# Mutating an antibody Fv against a bacterial DUF1858 domain-containing protein

Target sequence: MAEAVKAAEPFEVTKATTMGEMLAHDMGIAQVLMRSGMHCVGCPSSIGESLEDACAVHGLDADQVLAAIKEYLAGR

Starting Fv, numbered sequentially along its heavy (H:) and light (L:) chains: VH: EVKLVESGGGLVKPGGSLKLSCAASGFTDDLYYLSWVRQTADKRLEWVASIFLETFIFYSGSVKGRFTISRDIARNILYLQMSSLRSEDTAMYYCARQDIYKGGLEYWGQGTLVTVSA VL: DVVVTQTPLSLPVSLGDQASISCRSSQSLLRSRGKANLEWYLQKPGQSPKLLIYKVSNRFSGVPDRFSGSGSGTDFTLKISRVEAEDLGVYYCFQVQYEIQTFGGGTKLEIK

Predicted complex (target, then binder):
């Protein structure tokens, strides 16, 4: 029933999370991505890509980038 | 249902300014781009600017430094502040929306005409 | 800027003909995975442009299957297997691979 409004699920970042979803959740992730070596963060060609696919485009290790994102989110 | 309605077009002299608005309705989340696309009298289309959220903003080289795209999320309005207008800015200005998952500019308004003439 | 060139500029046809429109990009539109970031639009007289095809070959919802897109990298084609009167208008390709997005110059599909 609507009275048992489900609390918003905690935002969980995985390699499957899209760039747009991450950026809409926390804009600070953009700085993490840029420091990791991504260009054109937030542009139309990348916004619908998973973290894994975006990392592949830029020659980055998705596990390392994901870890950096998780560290940022944990410390804020 | 997504709807986009442009307004604010008109006649303006070179060097002048004009602010366009695009009233949007039917949005259910923030996961989309909003764009301005213009069409000149010879029917050529030119992408002008895009915005994701309030902060990821991209401009064509022809308008960068002269135009400012922005939005009021609470009111669902997209804006284009045009300054230092030139005759080549004369066009029908459309706003359009792209869902980040589906791709493509799937929703377009009807357009608003801007005429820059001495 | 990436230049996208359409040919022909005008394509006269008879109803029922097959039509083919070419789009060539000055730079590759490939992403490392998936299809190129190339779209097709139709603008009928008096109307706003409408999306037909995204990512080279994906038909947008409601677009008839007589429309098909193909190509790779820099060379792309839109085909209409049997032209109907409702298909007349101006077709545009549009690249969204790069920060600056660019339309082709348009191809007018008209009755000969």
């Amino acid at each position: 029933m609507a009275e048992a409004v489900k609390a918003a699920e905690p935002f969980e970042v995985t390699k499957a999370t899209t760039m747009g979803e991450m950026l809409a959740h926390d804009m600070g992730i953009a700085q993490v991505l840029m420091r990791s070596g991504m260009h054109c963060v937030g542009c139309p060609s990348s916004i619908g890509e998973s973290l894994e696919d975006a990392c592949a485009v830029h020659g980055l290790d998705a596990d390392q980038v994901l870890a950096a994102i998780k560290e940022y989110l944990a410390g804020r | 249902e997504v709807k986009l309605v442009e307004s604010g077009g008109g006649l303006v002299k070179p060097g002048g300014s004009l602010k366009l608005s695009c009233a949007a309705s039917g949005f259910t989340d923030d996961l989309y781009y909003l764009s301005w696309v213009r069409q000149t009298a010879d029917k050529r289309l030119e992408w002008v600017a895009s915005i994701f959220l309030e902060t990821f903003i991209f401009y064509s080289g022809s308008v960068k430094g002269r135009f400012t795209i922005s939005r009021d999320i609470a009111r669902n309005i997209l804006y284009l502040q045009m300054s230092s207008l030139r005759s080549e800015d004369t066009a029908m200005y459309y706003c359009a929306r792209q869902d980040i998952y589906k791709g493509g500019l799937e929703y377009w308004g009807q357009g608003t005409l801007v005429t820059v003439s001495a | 800027d990436v230049v996208v060139t359409q040919t022909p500029l005008s394509l006269p046809v008879s109803l029922g003909d097959q039509a083919s429109i070419s789009c060539r990009s000055s730079q590759s539109l490939l992403r490392s995975r998936g299809k190129a970031n190339l779209e097709w639009y139709l603008q009928k007289p008096g109307q706003s442009p409408k999306l037909l095809i995204y990512k080279v070959s994906n038909r947008f919802s409601g677009v008839p299957d007589r429309f098909s897109g193909s190509g790779s990298g820099t060379d792309f084609t839109l085909k209409i297997s049997r032209v109907e009167a409702e298909d007349l208008g101006v077709y545009y390709c549009f690249q969204v691979q790069y920060e600056i997005q660019t339309f082709g110059g348009g191809t007018k599909l008209e009755i000969k």

All structures and binding effects described here were predicted by computation, not measured.

## L:R33->N/L:Q97->L/L:Y98->G

In the starting design, the first reference, L:R33 formed a salt bridge with target D53, the L:Q97 backbone hydrogen-bonded to target S45, and L:Y98 had no stable contact. Under these mutations, the predicted interface became stronger, making this mutant the reference.

L:N33 and L:L97 only grazed the target, but the L:G98 backbone hydrogen-bonded to S45, while L:V96 and L:Q101 settled against target P44. A closer fit of CDR-L3 may have outweighed the lost salt bridge.

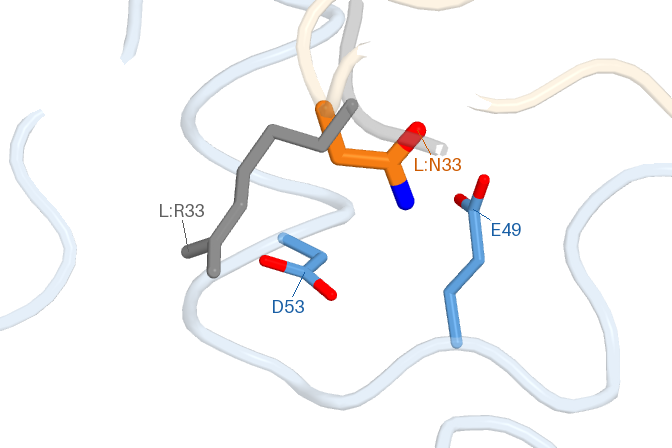
L:R33->N near target E49 and D53, with the old side chain gray, the new one orange and target residues blue. Throughout, dashed lines are the polar contacts of just the one model drawn; a bond that most other predictions lack is treated as absent in the text.

## H:F58->L/L:R31->M/L:E99->L

H:F58 rested on target G42, C43 and P44, which L:E99 approached only loosely at C43 and P44, and L:R31 touched S45 and paired with E49. The variant behaved in the model as a severely compromised binder.

No reliable pose emerged. Removing an aromatic ring and a salt bridge together may have been too much, but the effects could not be separated.

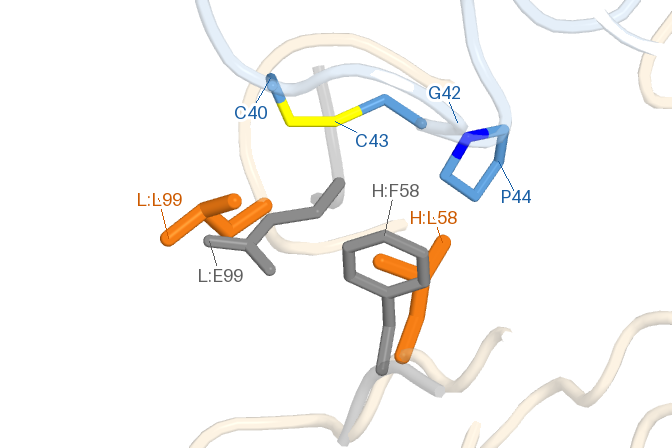
H:F58->L and L:E99->L, laid onto the earlier design's pose, near target C40, G42, C43 and P44.

## L:S32->A/L:N33->K

In CDR-L1, L:S32 touched target V57, while L:N33 skimmed E49 and D53. Against the target, this mutant was predicted to outperform the reference, and it took over that role.

Both new residues packed against D53, and L:K33 restored a salt bridge to it. A long, positive side chain suits this acidic patch and probably helped, although the alanine may also have contributed.

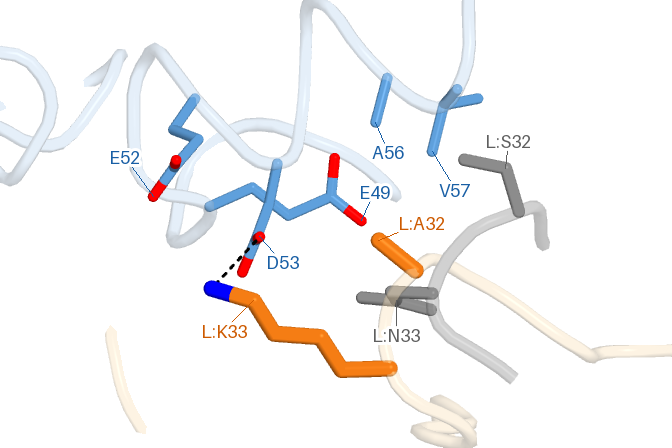
L:S32->A and L:N33->K beside target E49, E52, D53, A56 and V57.

## H:F58->H/L:V96->I

H:F58 covered target G42 through P44, and L:V96 lay against P44 and S45. Swapping in histidine and isoleucine left an about equally good predicted binder, so the reference stayed.

H:H58 still packed against C43 and P44 and hydrogen-bonded to the G42 backbone, while L:I96 kept the valine's partners. Both sites seemed to tolerate a similar shape, unless opposing effects cancelled.

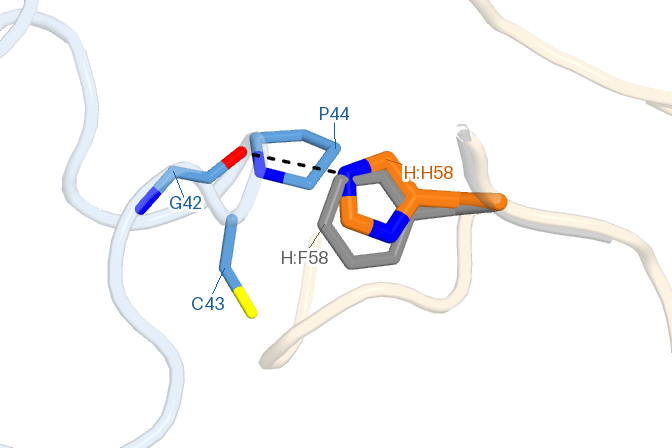
H:F58->H next to target G42, C43 and P44.

## H:Y33->W/H:F56->S/L:R31->Y

H:Y33 hydrogen-bonded to the target's G42 backbone and touched P44 and I47. H:F56 nestled among L23, M27, A30, V41 and G42, and L:R31 paired with E49. Under these mutations, the modelled interface became much weaker.

The mutant had no dependable pose. Serine could hardly fill the phenylalanine's hydrophobic site, and the other mutations removed a hydroxyl and a charge, so any of them could have been responsible.

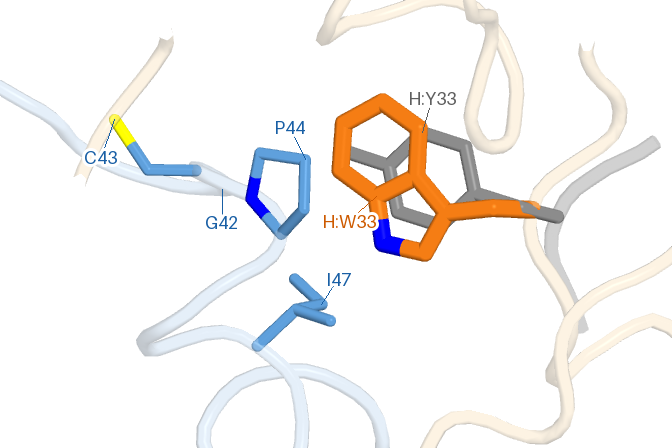
H:Y33->W with target G42, C43, P44 and I47.

## L:N37->Y/L:L97->Q

L:N37 hydrogen-bonded to the backbone of target S45, a residue that L:L97 barely reached. This variant came out as a poorer predicted binder than the reference.

L:Y37 leaned on S45 without the hydrogen bond, and L:Q97 remained peripheral. Although L:R31 gained hydrogen bonds to S45, the small amide at L:37 probably served this loop better than a bulky ring.

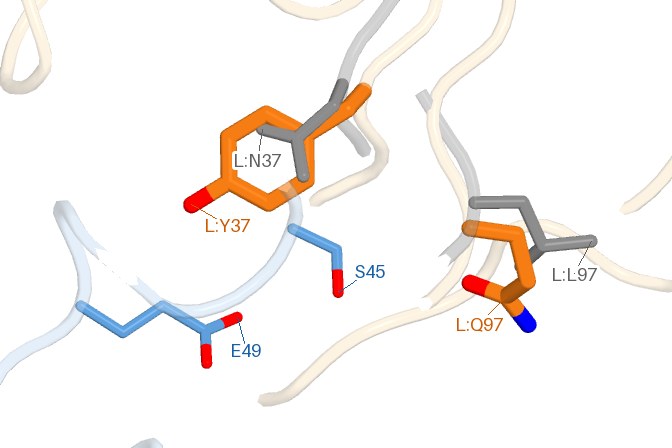
L:N37->Y and L:L97->Q near target S45 and E49.

## H:Y33->E/L:E99->T

H:Y33 joined a hydrogen bond to target G42 with packing against P44 and I47, whereas L:E99 only brushed C43 and P44. Against the target, the mutant was computed to perform worse than the reference.

H:E33 retained only I47, and L:T99 stayed marginal. Losing the tyrosine was the likelier cause, since glutamate offers neither a flat ring for the proline nor a donor for a backbone carbonyl.

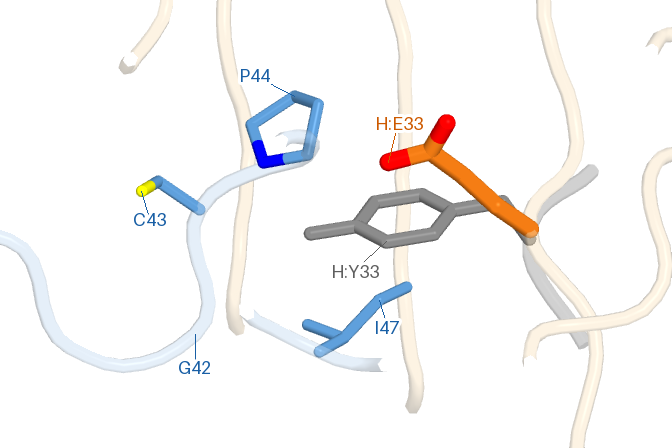
H:Y33->E beside target G42, C43, P44 and I47.

## H:F52->L/L:G98->H

H:F52 packed against target G20 and I47, and L:G98 held S45 through its backbone. Swapping in leucine and histidine left a far weaker predicted binder.

L:H98 preserved the backbone bonds, but H:L52 scarcely reached G42 and I47. Nearby, H:L31 and H:Y101 lost their hold on target E21, and H:L53 left A24. This suggested that the ring at H:52 helped seat the surrounding heavy-chain loops.

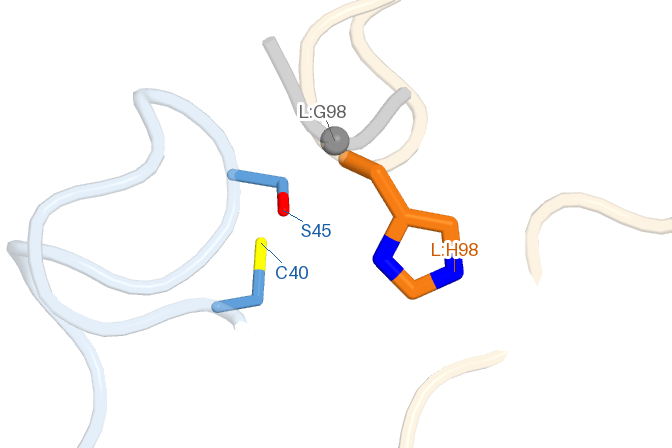
L:G98->H near target C40 and S45.

## H:F52->Y/L:V96->I

H:F52 sat against target G20 and I47, and L:V96 against P44 and S45. Under this pair, the computed interface became stronger, and the mutant became the reference.

H:Y52 kept its packing and added a hydrogen bond to the G20 backbone. H:Y33 gained one to the C43 backbone, and the main chains of H:I100 and target G48 bonded too. L:I96 had unchanged partners and had already appeared in a neutral mutant, making the new hydroxyl the likelier source of the gain.

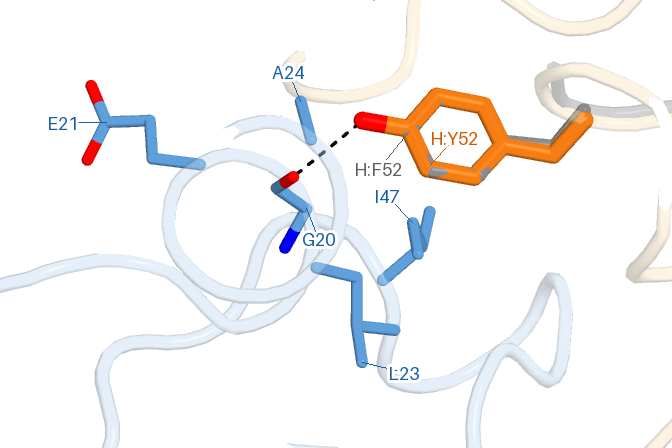
H:F52->Y among target G20, E21, L23, A24 and I47.

## H:E106->D/L:K33->N

H:E106 in CDR-H3 had no lasting target contact, while L:K33 formed the salt bridge to target D53. The variant behaved as a badly compromised binder in the prediction.

H:D106 also stayed off the target, and L:N33 merely skimmed E49 and D53. L:A32 shifted from D53 to V57, and the recently gained bonds to C43 and G48 disappeared. The lost charge was the obvious suspect, though an indirect effect of H:D106 remained possible.

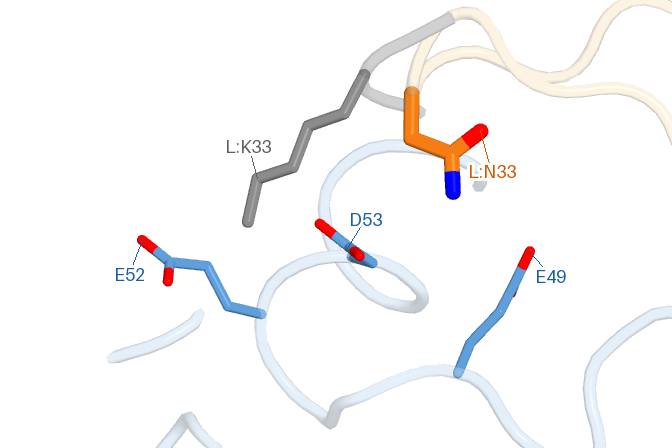
L:K33->N facing target E49, E52 and D53.

## L:A32->Y/L:G98->K

L:A32 touched target D53, and the L:G98 backbone bonded to S45. Against the target, this mutant was expected to perform worse than the reference.

L:Y32 lay on A56 and V57 instead, and L:K98 reached C40 while keeping the S45 bonds. However, the heavy chain lost its bonds to C43 and G48 and its contact with A30. The added bulk may have nudged the whole Fv out of position.

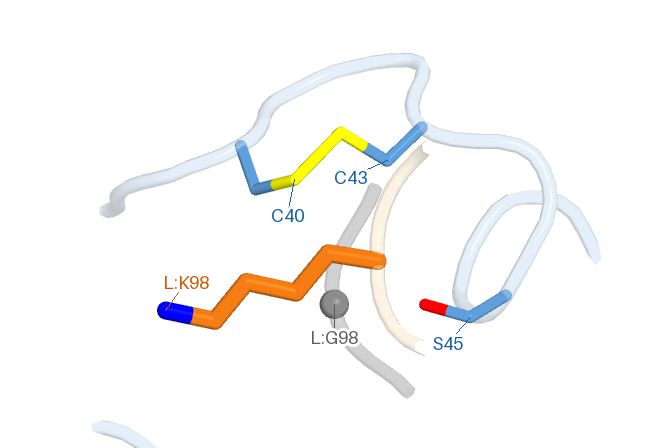
L:G98->K near target C40, C43 and S45.

## L:R31->Y/L:L97->P

L:R31 packed against target S45 and V57 and paired with E49, while L:L97 hardly touched S45. Swapping in tyrosine and proline gave a weaker modelled binder.

L:Y31 only grazed E49, L:P97 stayed at the margin, and the heavy-chain bonds to C43 and G48 were lost. A neutral ring cannot replace a salt bridge, which probably mattered, although proline may also have strained CDR-L3.

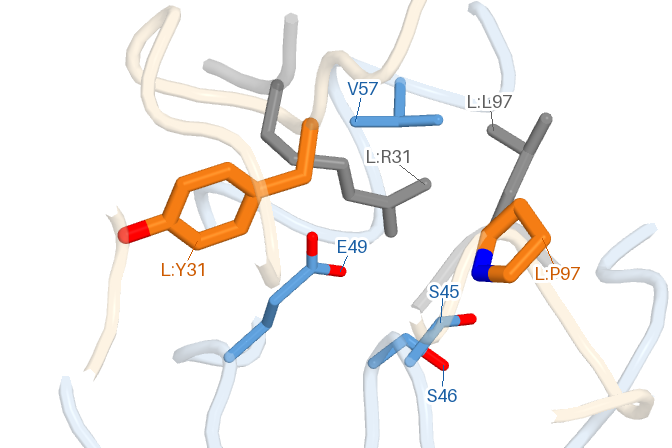
L:R31->Y and L:L97->P with target S45, S46, E49 and V57.

## H:F56->Y/L:I96->L/L:G98->N

H:F56 filled the site lined by target L23, M27, A30, V41 and G42. L:I96 touched P44 and S45, and L:G98 bonded to S45. Under these mutations, the predicted interface weakened.

The light-chain replacements kept their contacts, but H:Y56 retained only L23 and A30, and H:Y33 lost its C43 bond. The hydroxyl found no bonding partner on the target and was probably a poor fit for this greasy site.

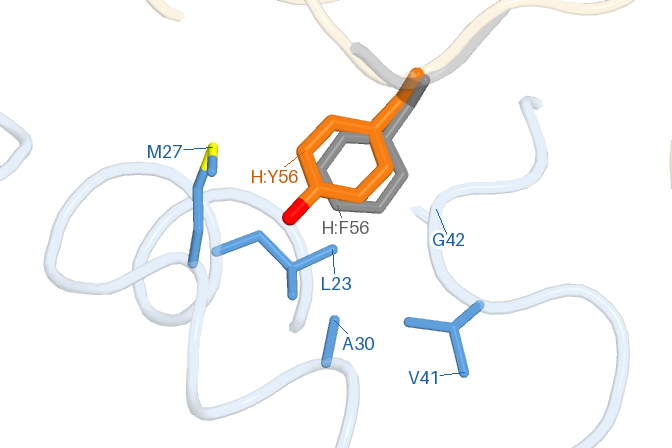
H:F56->Y among target L23, M27, A30, V41 and G42.

## H:L53->F/H:I100->V/L:G98->M

H:L53 rested on target A24 and M27, H:I100 touched I47 and bonded to the G48 backbone, and L:G98 held S45. The variant was modelled as a poorer binder than the reference.

H:F53 kept the same partners and L:M98 added C40, but H:V100 lost the G48 bond. Packing of H:Y52 on G20 also vanished, as did contacts from H:L31 and H:Y101 to E21. Either heavy-chain size change could have loosened the grip on that helix.

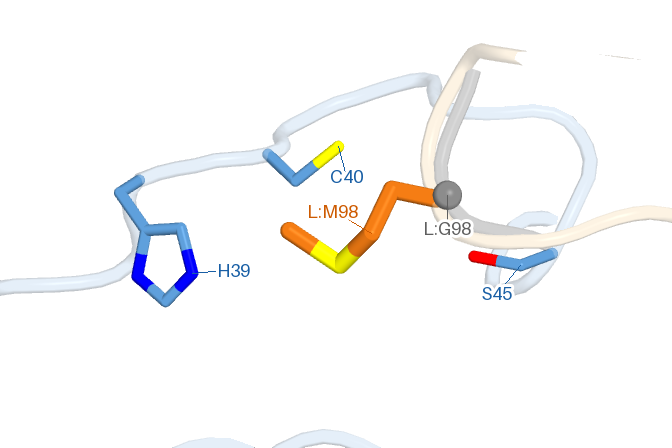
L:G98->M beside target H39, C40 and S45.

## H:Y33->N/H:Y52->K/H:I100->F

All of these residues packed around target I47 while bonding to the target's backbone: H:Y33 at G42 and C43, H:Y52 at G20, and H:I100 at G48. Against the target, the mutant was predicted to perform far worse than the reference.

H:N33 made no stable contact, H:K52 touched only P44, and H:F100 only G20. Dismantling both the hydrophobic cluster and its hydrogen bonds plausibly explained the large drop.

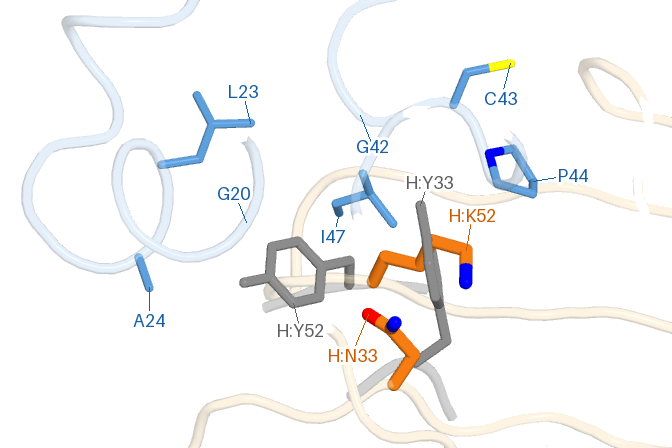
H:Y52->K and H:Y33->N with target G20, L23, A24, G42, C43, P44 and I47.

## H:Y52->F/L:A32->G

H:Y52 hydrogen-bonded to target G20 and packed against G20 and I47, while L:A32 touched D53. Swapping in phenylalanine and glycine left a much weaker computed binder.

H:F52 kept the packing but not the bond, and H:Y33 lost its C43 bond. L:G32 barely met V57, and neighboring L:K33 lost its salt bridge to D53. Glycine may have loosened CDR-L1, compounding the missing hydroxyl.

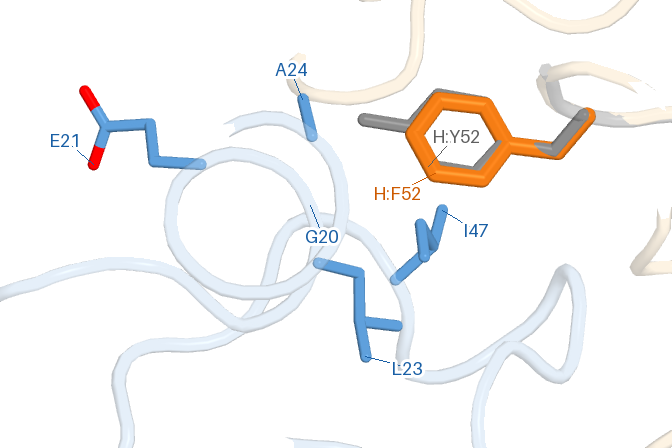
H:Y52->F near target G20, E21, L23, A24 and I47.

## H:L31->I/L:K33->S

H:L31 packed against target E21, and L:K33 paired with D53. Under these mutations, the interface was predicted to become far weaker.

H:I31 only brushed G20 and A24, L:S33 barely reached D53, and H:Y33 lost its C43 bond. This resembled the earlier large drop when the lysine was removed, although isoleucine's different branching may have added to it.

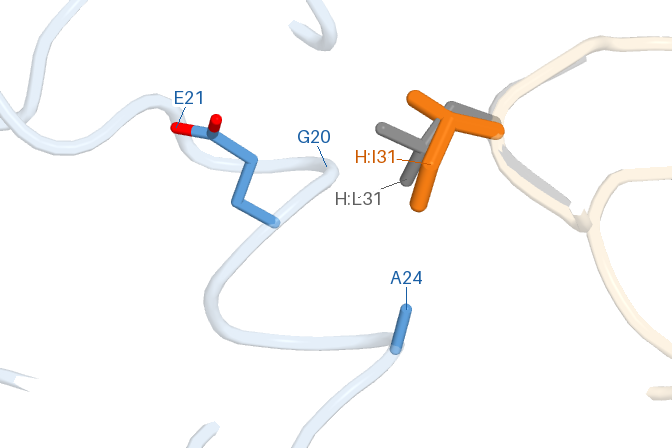
H:L31->I beside target G20, E21 and A24.

## H:T55->W/H:I100->V/L:I96->Q

H:T55 touched target M27, H:I100 engaged I47 and G48, and L:I96 lay on P44 and S45. The variant behaved as a compromised binder in the model.

H:W55 gained no new partner, H:V100 again lacked the G48 bond, and L:Q96 lost P44. The bond from H:Y33 to C43 and the main-chain pairing of L:G98 with S45 also went. Reduced hydrophobic packing at H:100 and L:96 may have unsettled both CDR3 loops.

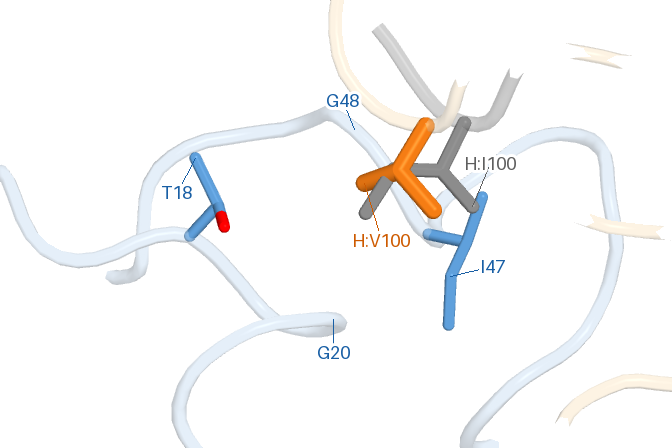
H:I100->V with target T18, G20, I47 and G48.

## The final design

The best design was the H:F52->Y/L:V96->I mutant, which also carried L:S32->A, L:R33->K, L:Q97->L and L:Y98->G relative to the start. It was predicted to bind far better than the starting Fv, with a confidently modelled interface.

Final sequence: VH: EVKLVESGGGLVKPGGSLKLSCAASGFTDDLYYLSWVRQTADKRLEWVASIYLETFIFYSGSVKGRFTISRDIARNILYLQMSSLRSEDTAMYYCARQDIYKGGLEYWGQGTLVTVSA VL: DVVVTQTPLSLPVSLGDQASISCRSSQSLLRAKGKANLEWYLQKPGQSPKLLIYKVSNRFSGVPDRFSGSGSGTDFTLKISRVEAEDLGVYYCFQILGEIQTFGGGTKLEIK

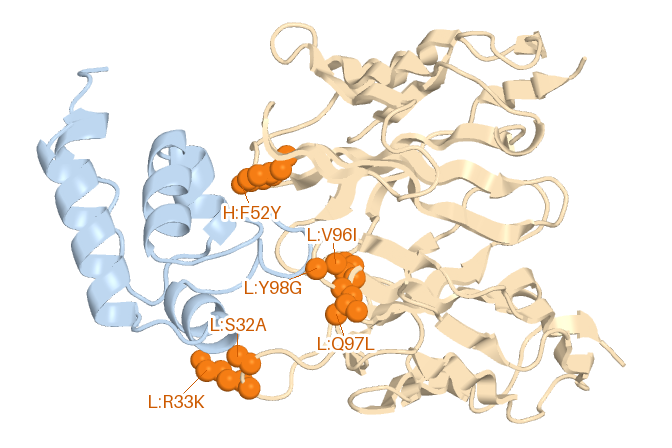
The whole final complex, with the target pale blue, the binder pale orange and side chains that differ from the start as orange spheres.

## What this target wants from a binder

The predictions favored a hydrophobic cluster around target I47, secured by hydrogen bonds to the target's backbone. That meant tyrosines at H:33 and H:52 and isoleucine at H:100. Phenylalanine suited H:56, in the nonpolar site around target L23, M27 and V41, while H:58 appeared to accept either phenylalanine or histidine. H:L31 and H:Y101 held target E21.

On the light chain, the predictions favored long, positive side chains facing the target's acids: arginine at L:31 for E49 and lysine at L:33 for D53, with alanine between them. Target P44 and S45 were best met by valine or isoleucine at L:96, asparagine at L:37 and glycine at L:98. Larger residues tried in place of that glycine kept its backbone bonds but never appeared in an improved mutant.

The changes to avoid were removing those charges once in place, replacing the key tyrosines, making H:56 polar, and adding bulk just to gain a contact. Because every mutant combined mutations, these preferences remain inferences about individual positions.